# Designing a nanobody against a DivIVA domain-containing protein

The target is a DivIVA domain-containing protein from Microbacterium.

Target sequence: MTGSGGLTAAEVAGARIPVRRLGSRYDIADVDRFLNECRATLEAWERARATATGLSAGDVATTSFGSPRGFTPGYDADAVDDLLDRIVVRLRELAG

Starting nanobody, numbered sequentially along the chain: EVQLVESGGGLVQAGGSLRLSCVASGITSGIYRMAWYRQPPGNERDWVATITRGFIFYADSVKGRFTVSRDNAKNTLYLQMNSLEPEDTATYYCWDNRRQIWGQGTLVTVSS

All structures and binding outcomes here are computational predictions, with no experimental measurements behind them.

## 1. What do T52P in CDR2 and R98I in CDR3 do together?

Result: The calculation strongly disfavors this mutant, and cannot place it reliably on the target.

In the parent, T52 hydrogen-bonds to target D85, while R98 hydrogen-bonds to target Y26 and forms salt bridges with target D78 and D81. Proline has no hydroxyl and isoleucine no charge, so neither can take over those jobs. Either replacement could be responsible, and both are dropped.

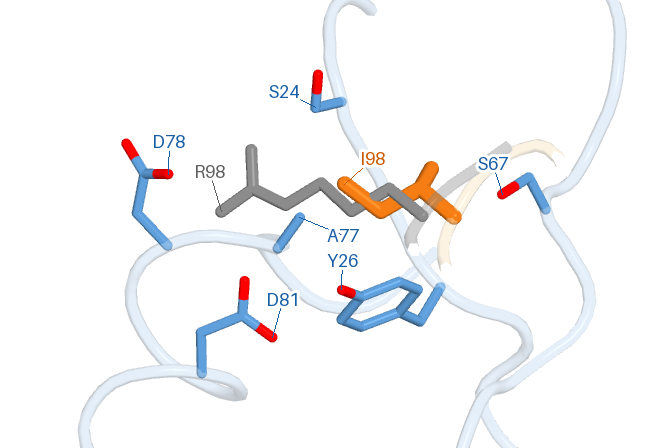
R98I laid onto the parent's pose near target Y26, D78 and D81, with the old side chain gray, the new one orange and target residues blue. Here and below, any dashes link polar atoms that lie close in one sampled model; the text goes by what most predictions agree on, which may be fewer bonds.

## 2. How does S29G in CDR1 fare?

Result: It is a poorer predicted binder than the parent.

S29 only grazes target S24, and glycine makes no lasting contact. So small a loss hardly explains the outcome, though glycine may also leave the loop floppier. Serine stays.

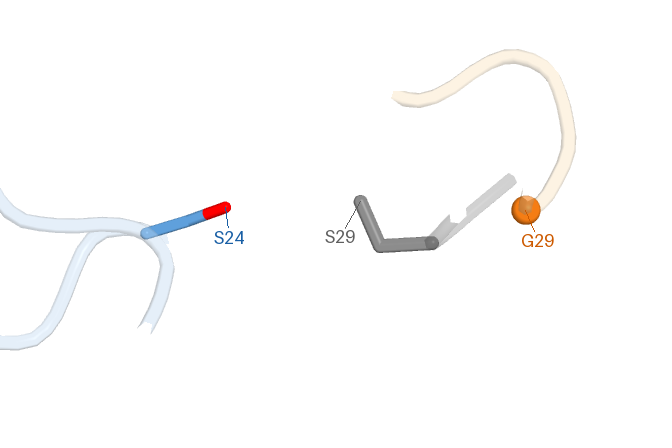
S29G beside target S24.

## 3. What happens with I56T in CDR2 and Q100R in CDR3?

Result: The pair is favored by the calculation, and this mutant becomes the parent.

Q100 rests against target S64 and hydrogen-bonds to the backbone of target F65. Arginine keeps those interactions, adds hydrogen bonds to the side chain and backbone of S64, and lies against F65. Its length and many hydrogen-bond donors seem to suit this exposed loop. T56 merely brushes target R92, where isoleucine had no regular contact. Arginine is the likelier contributor, but the two replacements are not separated here.

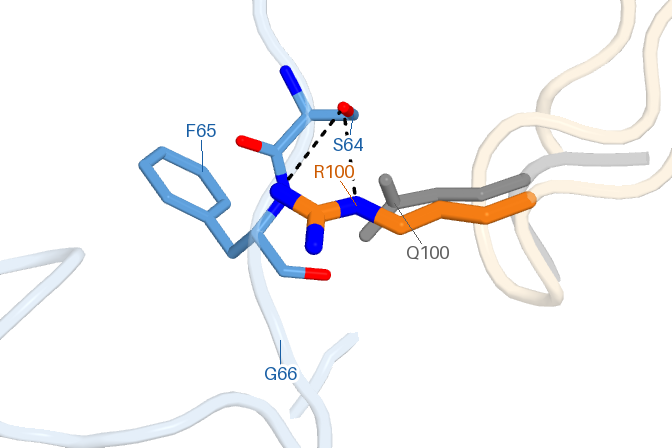
Q100R with target S64, F65 and G66.

## 4. What about T56V in CDR2 with W95F in CDR3?

Result: Predicted binding is essentially unchanged, so the parent stands.

Valine gives up threonine's faint contact with target R92, and phenylalanine skims target S64 just as tryptophan does. Elsewhere, binder R33 gains a salt bridge to target D81 and binder R98 a backbone hydrogen bond to target S67, while binder N97 eases off target S64. Both replaced positions appear peripheral.

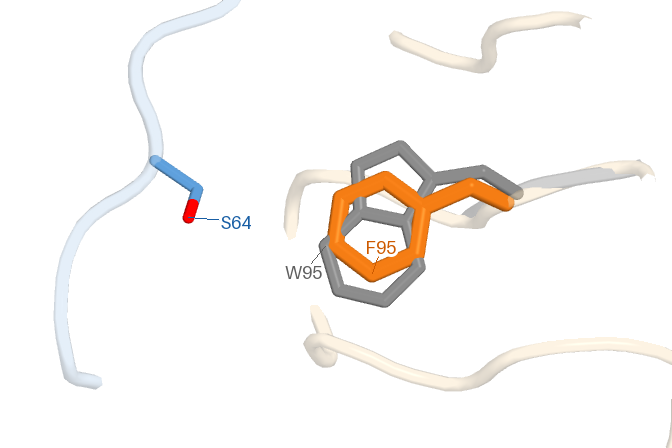
W95F next to target S64.

## 5. How do F57E in CDR2 and N97T in CDR3 affect the design?

Result: This mutant is disfavored by the calculation and is set aside.

F57 spreads its ring across target A61, D85, V88 and R92. Glutamate forms a salt bridge with R92 but leaves the rest of that patch. T97 still sits against target S64, without asparagine's hydrogen bond to the backbone of target T63. The new charge pair apparently does not cover these losses, whose separate costs are unknown.

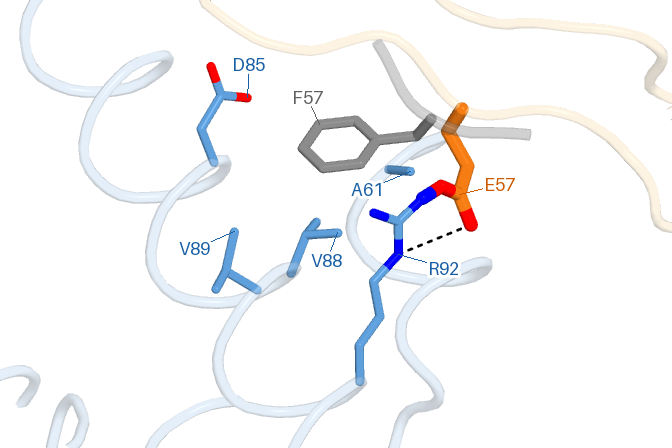
F57E among target A61, D85, V88 and R92.

## 6. What does F57R do in CDR2?

Result: It makes a much poorer predicted binder, with no dependable bound arrangement.

Arginine might seem a natural partner for target D85, but the phenylalanine it replaces also touches the nonpolar A61 and V88 and the positive R92 of the target. Putting a positive charge on that greasy patch, beside another arginine, is plausibly costly. F57 remains.

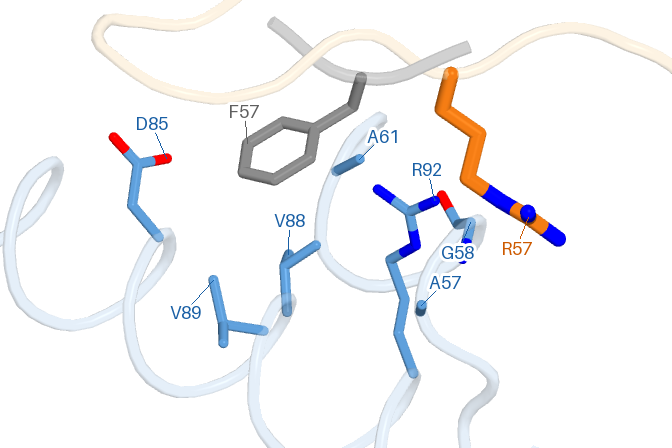
F57R near target A61, D85, V88 and R92.

## 7. What comes of F55Y in CDR2 with N97L in CDR3?

Result: The calculation rates the mutant about level with the parent, which is kept.

Tyrosine lies against target D85 and V89, as phenylalanine does. Leucine cannot make asparagine's hydrogen bond to the target T63 backbone, and shifts from target S64 to T62. Binder T50 picks up a hydrogen bond to the target A61 backbone, while binder R33 no longer leans on target D81. The tie could reflect two neutral replacements or two that cancel.

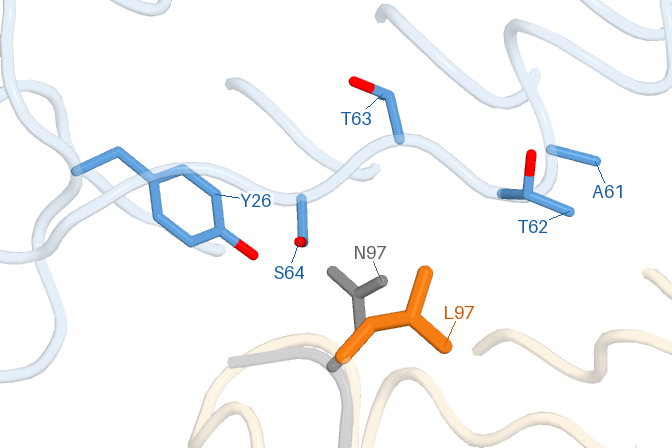
N97L alongside target T62, T63 and S64.

## 8. How does F57L in CDR2 compare?

Result: Leucine is disfavored, and phenylalanine stays.

Of the ring's contacts with target A61, D85, V88 and R92, leucine retains only R92. Binder W47 also loses touch with target A61, and binder Y58 loses its backbone hydrogen bond to target R92, although binder F55 now reaches target V88. Being hydrophobic is apparently not enough: a short, branched side chain may fit this surface poorly.

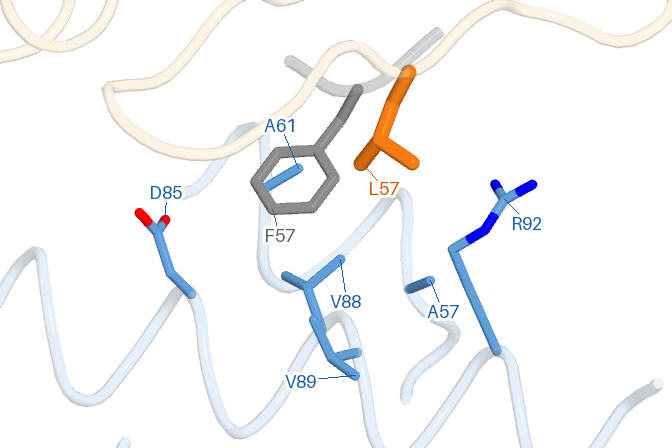
F57L with target A61, D85, V88 and R92.

## 9. What is the effect of N97H in CDR3?

Result: The mutant is a far poorer predicted binder and is not carried forward.

Histidine trades the hydrogen bond to the target T63 backbone for one to T62, and makes a backbone hydrogen bond to target S64. Its neighbors rearrange too. Binder R33 swaps its salt bridge from target D85 to D81, binder W47 leaves target A61, and binder R100 loses its bond to the target S64 backbone.

Mutant 7 also lacks the T63 bond and holds level, so that loss alone is an unlikely explanation. The rigid ring may instead be disturbing the surrounding network.

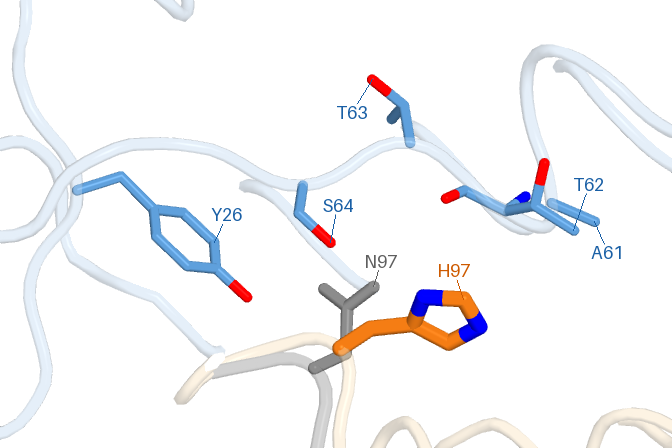
N97H beside target T62, T63 and S64.

## 10. What happens when R33P in CDR1 joins R53F in CDR2?

Result: The pair is heavily disfavored, and the calculation finds no trustworthy complex.

Both arginines face an acidic target helix, with R33 forming a salt bridge to D85 and R53 to D78 and D82. Proline and phenylalanine offer these aspartates no countercharge, and proline also constrains the backbone. The blame cannot be divided from this mutant, and both arginines are retained.

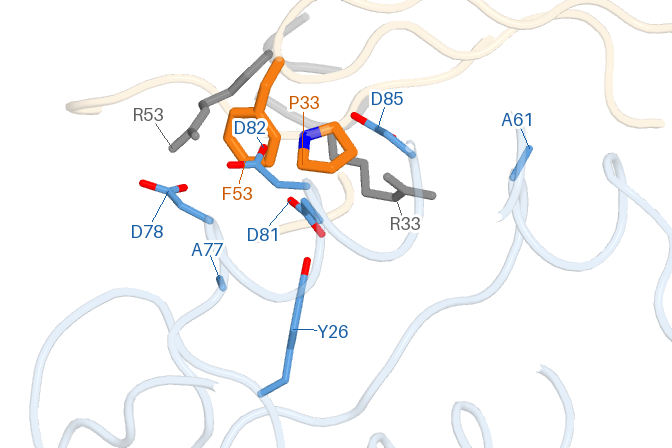
R33P and R53F overlaid on the parent's pose, near target D78, D81, D82 and D85.

## 11. Does Y58F in CDR2 make a difference?

Result: The calculation shows no clear preference, so tyrosine stays.

Y58 hydrogen-bonds to target R92 through its backbone, whereas F58 makes no persistent contact. Neither that bond nor the tyrosine hydroxyl seems to contribute much.

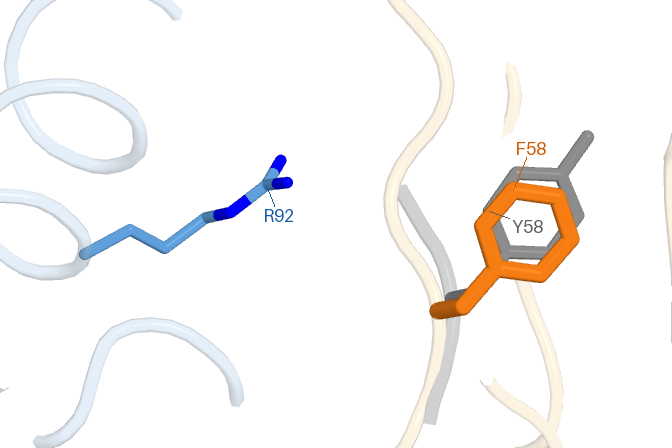
Y58F near target R92.

## 12. How does R33D in CDR1 fare?

Result: Predicted binding is much poorer, and the mutant has no reliable placement on the target.

R33 lies against target D81 and L84 and pairs with target D85. Aspartate is much shorter and brings a negative charge toward those same acids, probably turning attraction into repulsion. This single replacement points to R33 as important in its own right, and the parent keeps it.

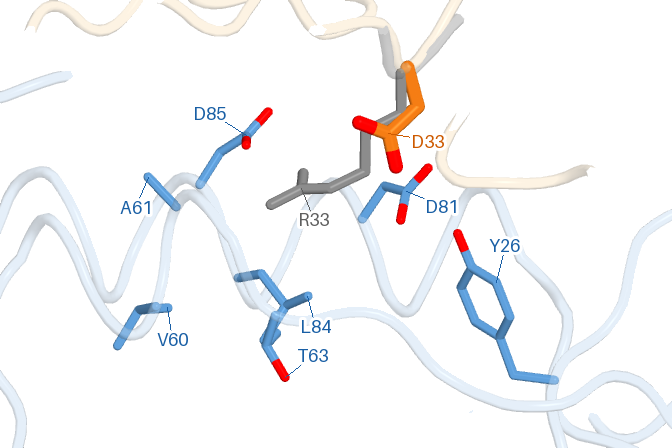
R33D superimposed on the parent's pose, with target D81, L84 and D85.

## 13. What does F57M do in CDR2?

Result: Methionine is about as good a predicted binder as phenylalanine, and the parent is unchanged.

It leaves the ring's patch and settles against target A57 and G58. Binder G54 gains a backbone hydrogen bond to target D85, and binder F55 moves from target V89 to V88. As with leucine, binder W47 loses target A61 and binder Y58 loses target R92, so those losses do not decide the outcome. Methionine's flexibility may let it find an alternative surface that leucine does not.

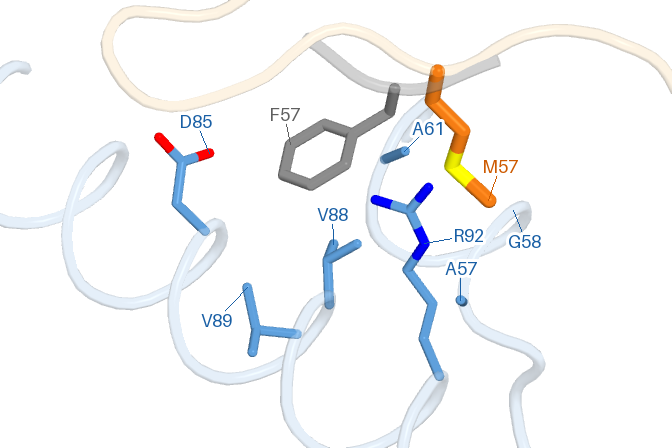
F57M with target A57, G58, A61 and V88.

## 14. What about F55Y in CDR2 on its own?

Result: This mutant is a better predicted binder and takes over as the parent.

Tyrosine covers target D85 and V89 just as phenylalanine does, and binder R33 loses its close contact with target D81. These contacts do not explain the gain, though a hydroxyl may suit a partly polar edge. Since mutant 7 carries the same replacement and only ties, N97L probably offsets the benefit there.

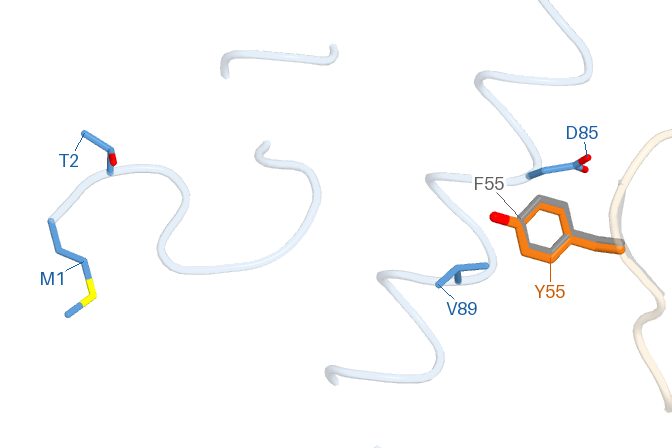
F55Y against target D85 and V89.

## 15. How does R100M in CDR3 change things?

Result: The calculation disfavors it, and arginine is kept.

In this parent, R100 hydrogen-bonds to target S64 and rests against both S64 and F65. Methionine keeps only the nonpolar contact with S64. Binder N97 gains a hydrogen bond to that serine, apparently without making up the difference. The loop seems to reward arginine's polar tip as well as its length.

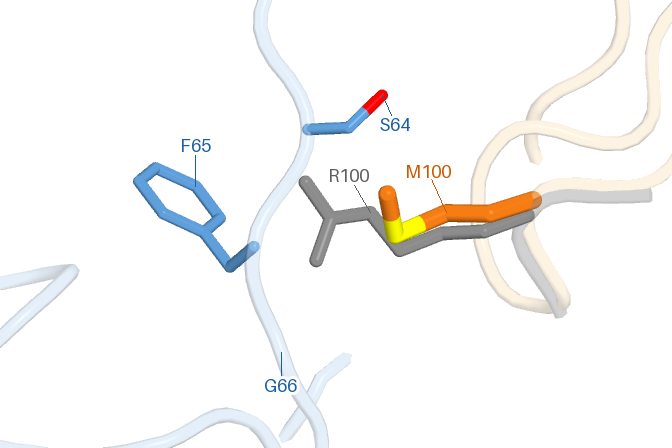
R100M beside target S64, F65 and G66.

## 16. What do R53G and Y58F, both in CDR2, do together?

Result: They give a much poorer predicted binder, and neither is adopted.

Glycine removes the salt bridges to target D78 and D82, leaving a backbone hydrogen bond to target D85. Position 58 has no consistent contact in either this parent or the mutant. Y58F is neutral in mutant 11, so suspicion falls on R53G.

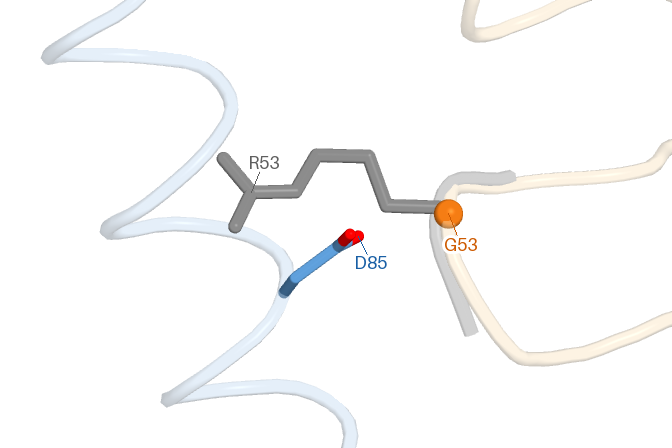
R53G near target D85, with the parent laid onto the mutant's pose.

## 17. What follows from T50Y and Y55K in CDR2?

Result: The combination is strongly disfavored, with no credible docked structure.

T50 only just reaches target A61, and a bulky tyrosine may not fit in its place. Lysine at 55 could in principle pair with target D85, but it removes the ring lying over D85 and V89. Crowding, lost aromatic contact or both may be at work. The parent stays.

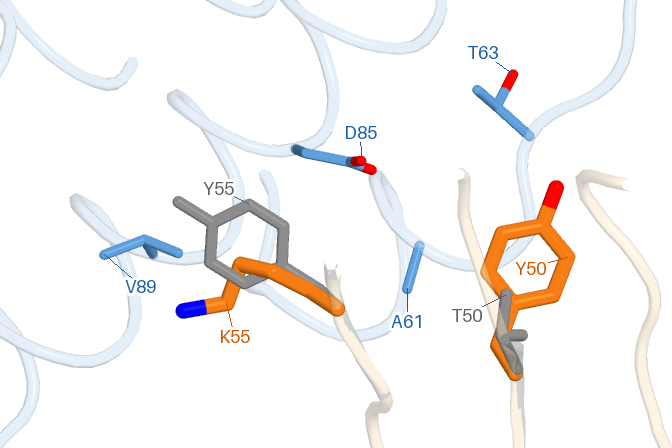
T50Y and Y55K mapped onto the parent's pose, near target A61, D85 and V89.

## 18. What does R53G in CDR2 do alone?

Result: It is a far poorer predicted binder than the parent and is discarded.

The salt bridges to target D78 and D82 disappear, and glycine only brushes target D85. Binder W47 loses target A61 and binder F57 loses target D85, while new hydrogen bonds from binder R33 and R98 appear not to compensate. R53G is therefore enough to account for the drop in mutant 16, probably through lost charge pairing and perhaps a looser loop.

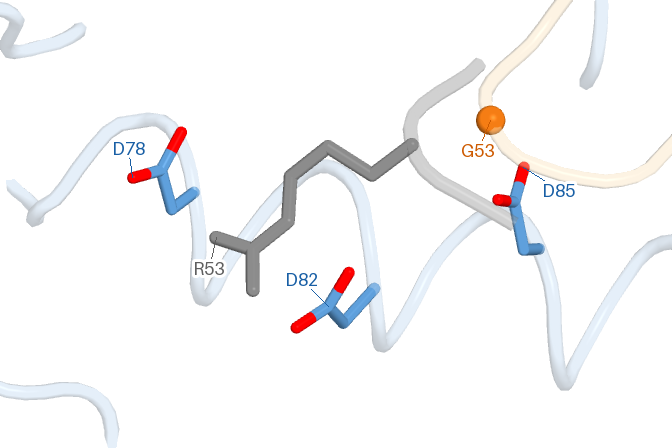
R53G with target D78, D82 and D85.

## 19. How does Y32L in CDR1 fare?

Result: Leucine is favored by the calculation, and the mutant becomes the parent.

Y32 makes no sustained contact, and leucine only grazes target D78. Next door, binder R33 regains its close contact with target D81, and binder R98 gains a hydrogen bond to target S24. The benefit may be indirect, with the smaller side chain letting these arginines settle more comfortably.

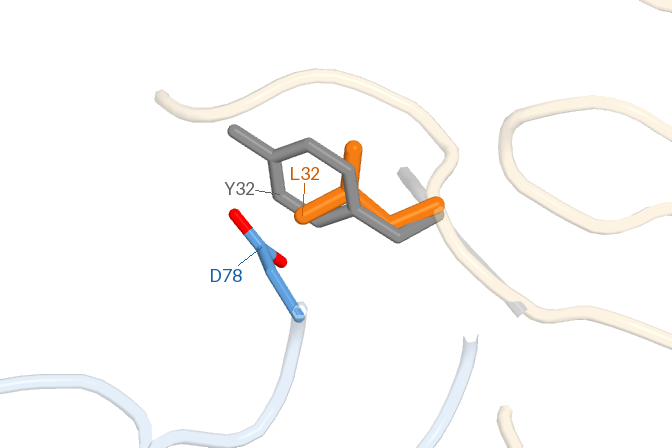
Y32L near target D78.

## The best design and what the target wants

Mutant 19 is the best design overall, carrying Y32L, F55Y, I56T and Q100R. It is a far better predicted binder than the starting nanobody, and its interface is modelled with confidence.

Final sequence: EVQLVESGGGLVQAGGSLRLSCVASGITSGILRMAWYRQPPGNERDWVATITRGYTFYADSVKGRFTVSRDNAKNTLYLQMNSLEPEDTATYYCWDNRRRIWGQGTLVTVSS

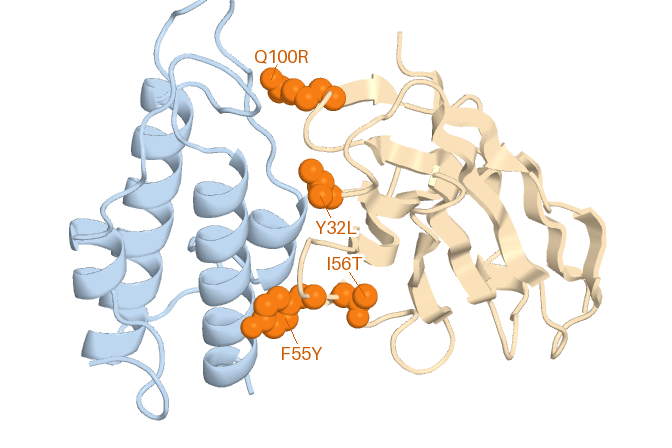
The final complex, with the target pale blue, the binder pale orange and side chains that differ from the start shown as orange spheres.

Above all, the predictions favor positive charge facing the target's acidic helix. Binder R33 pairs with target D85, R53 with D82, and R98 with D78 and D81, while binder T52 adds a hydrogen bond to D85. Single replacements support R33 and R53, whereas R98 and T52 are tested only together.

Beside those acids, the predictions favor aromatic cover for target A61, V88 and V89. Tyrosine beats phenylalanine at binder position 55, and phenylalanine suits 57, where methionine is tolerated. In the binder framework, W47 lies against target A61 and T62, and D60 pairs with target R92, though neither is tested by replacement.

Along the target loop from T63 to G66, the calculation prefers hydrogen-bonding side chains, with a compact asparagine at binder position 97 and a long arginine at 100. At the binder's margins, it favors leucine over tyrosine at 32 and serine over glycine at 29, while conservative changes at 56, 58 and 95 seem to matter little.

The predictions argue against removing or reversing the charges that face the aspartates, and against arginine or leucine at 57, histidine at 97 and methionine at 100. A new salt bridge or hydrogen bond is no guarantee of better predicted binding when it comes at the expense of the surrounding fit.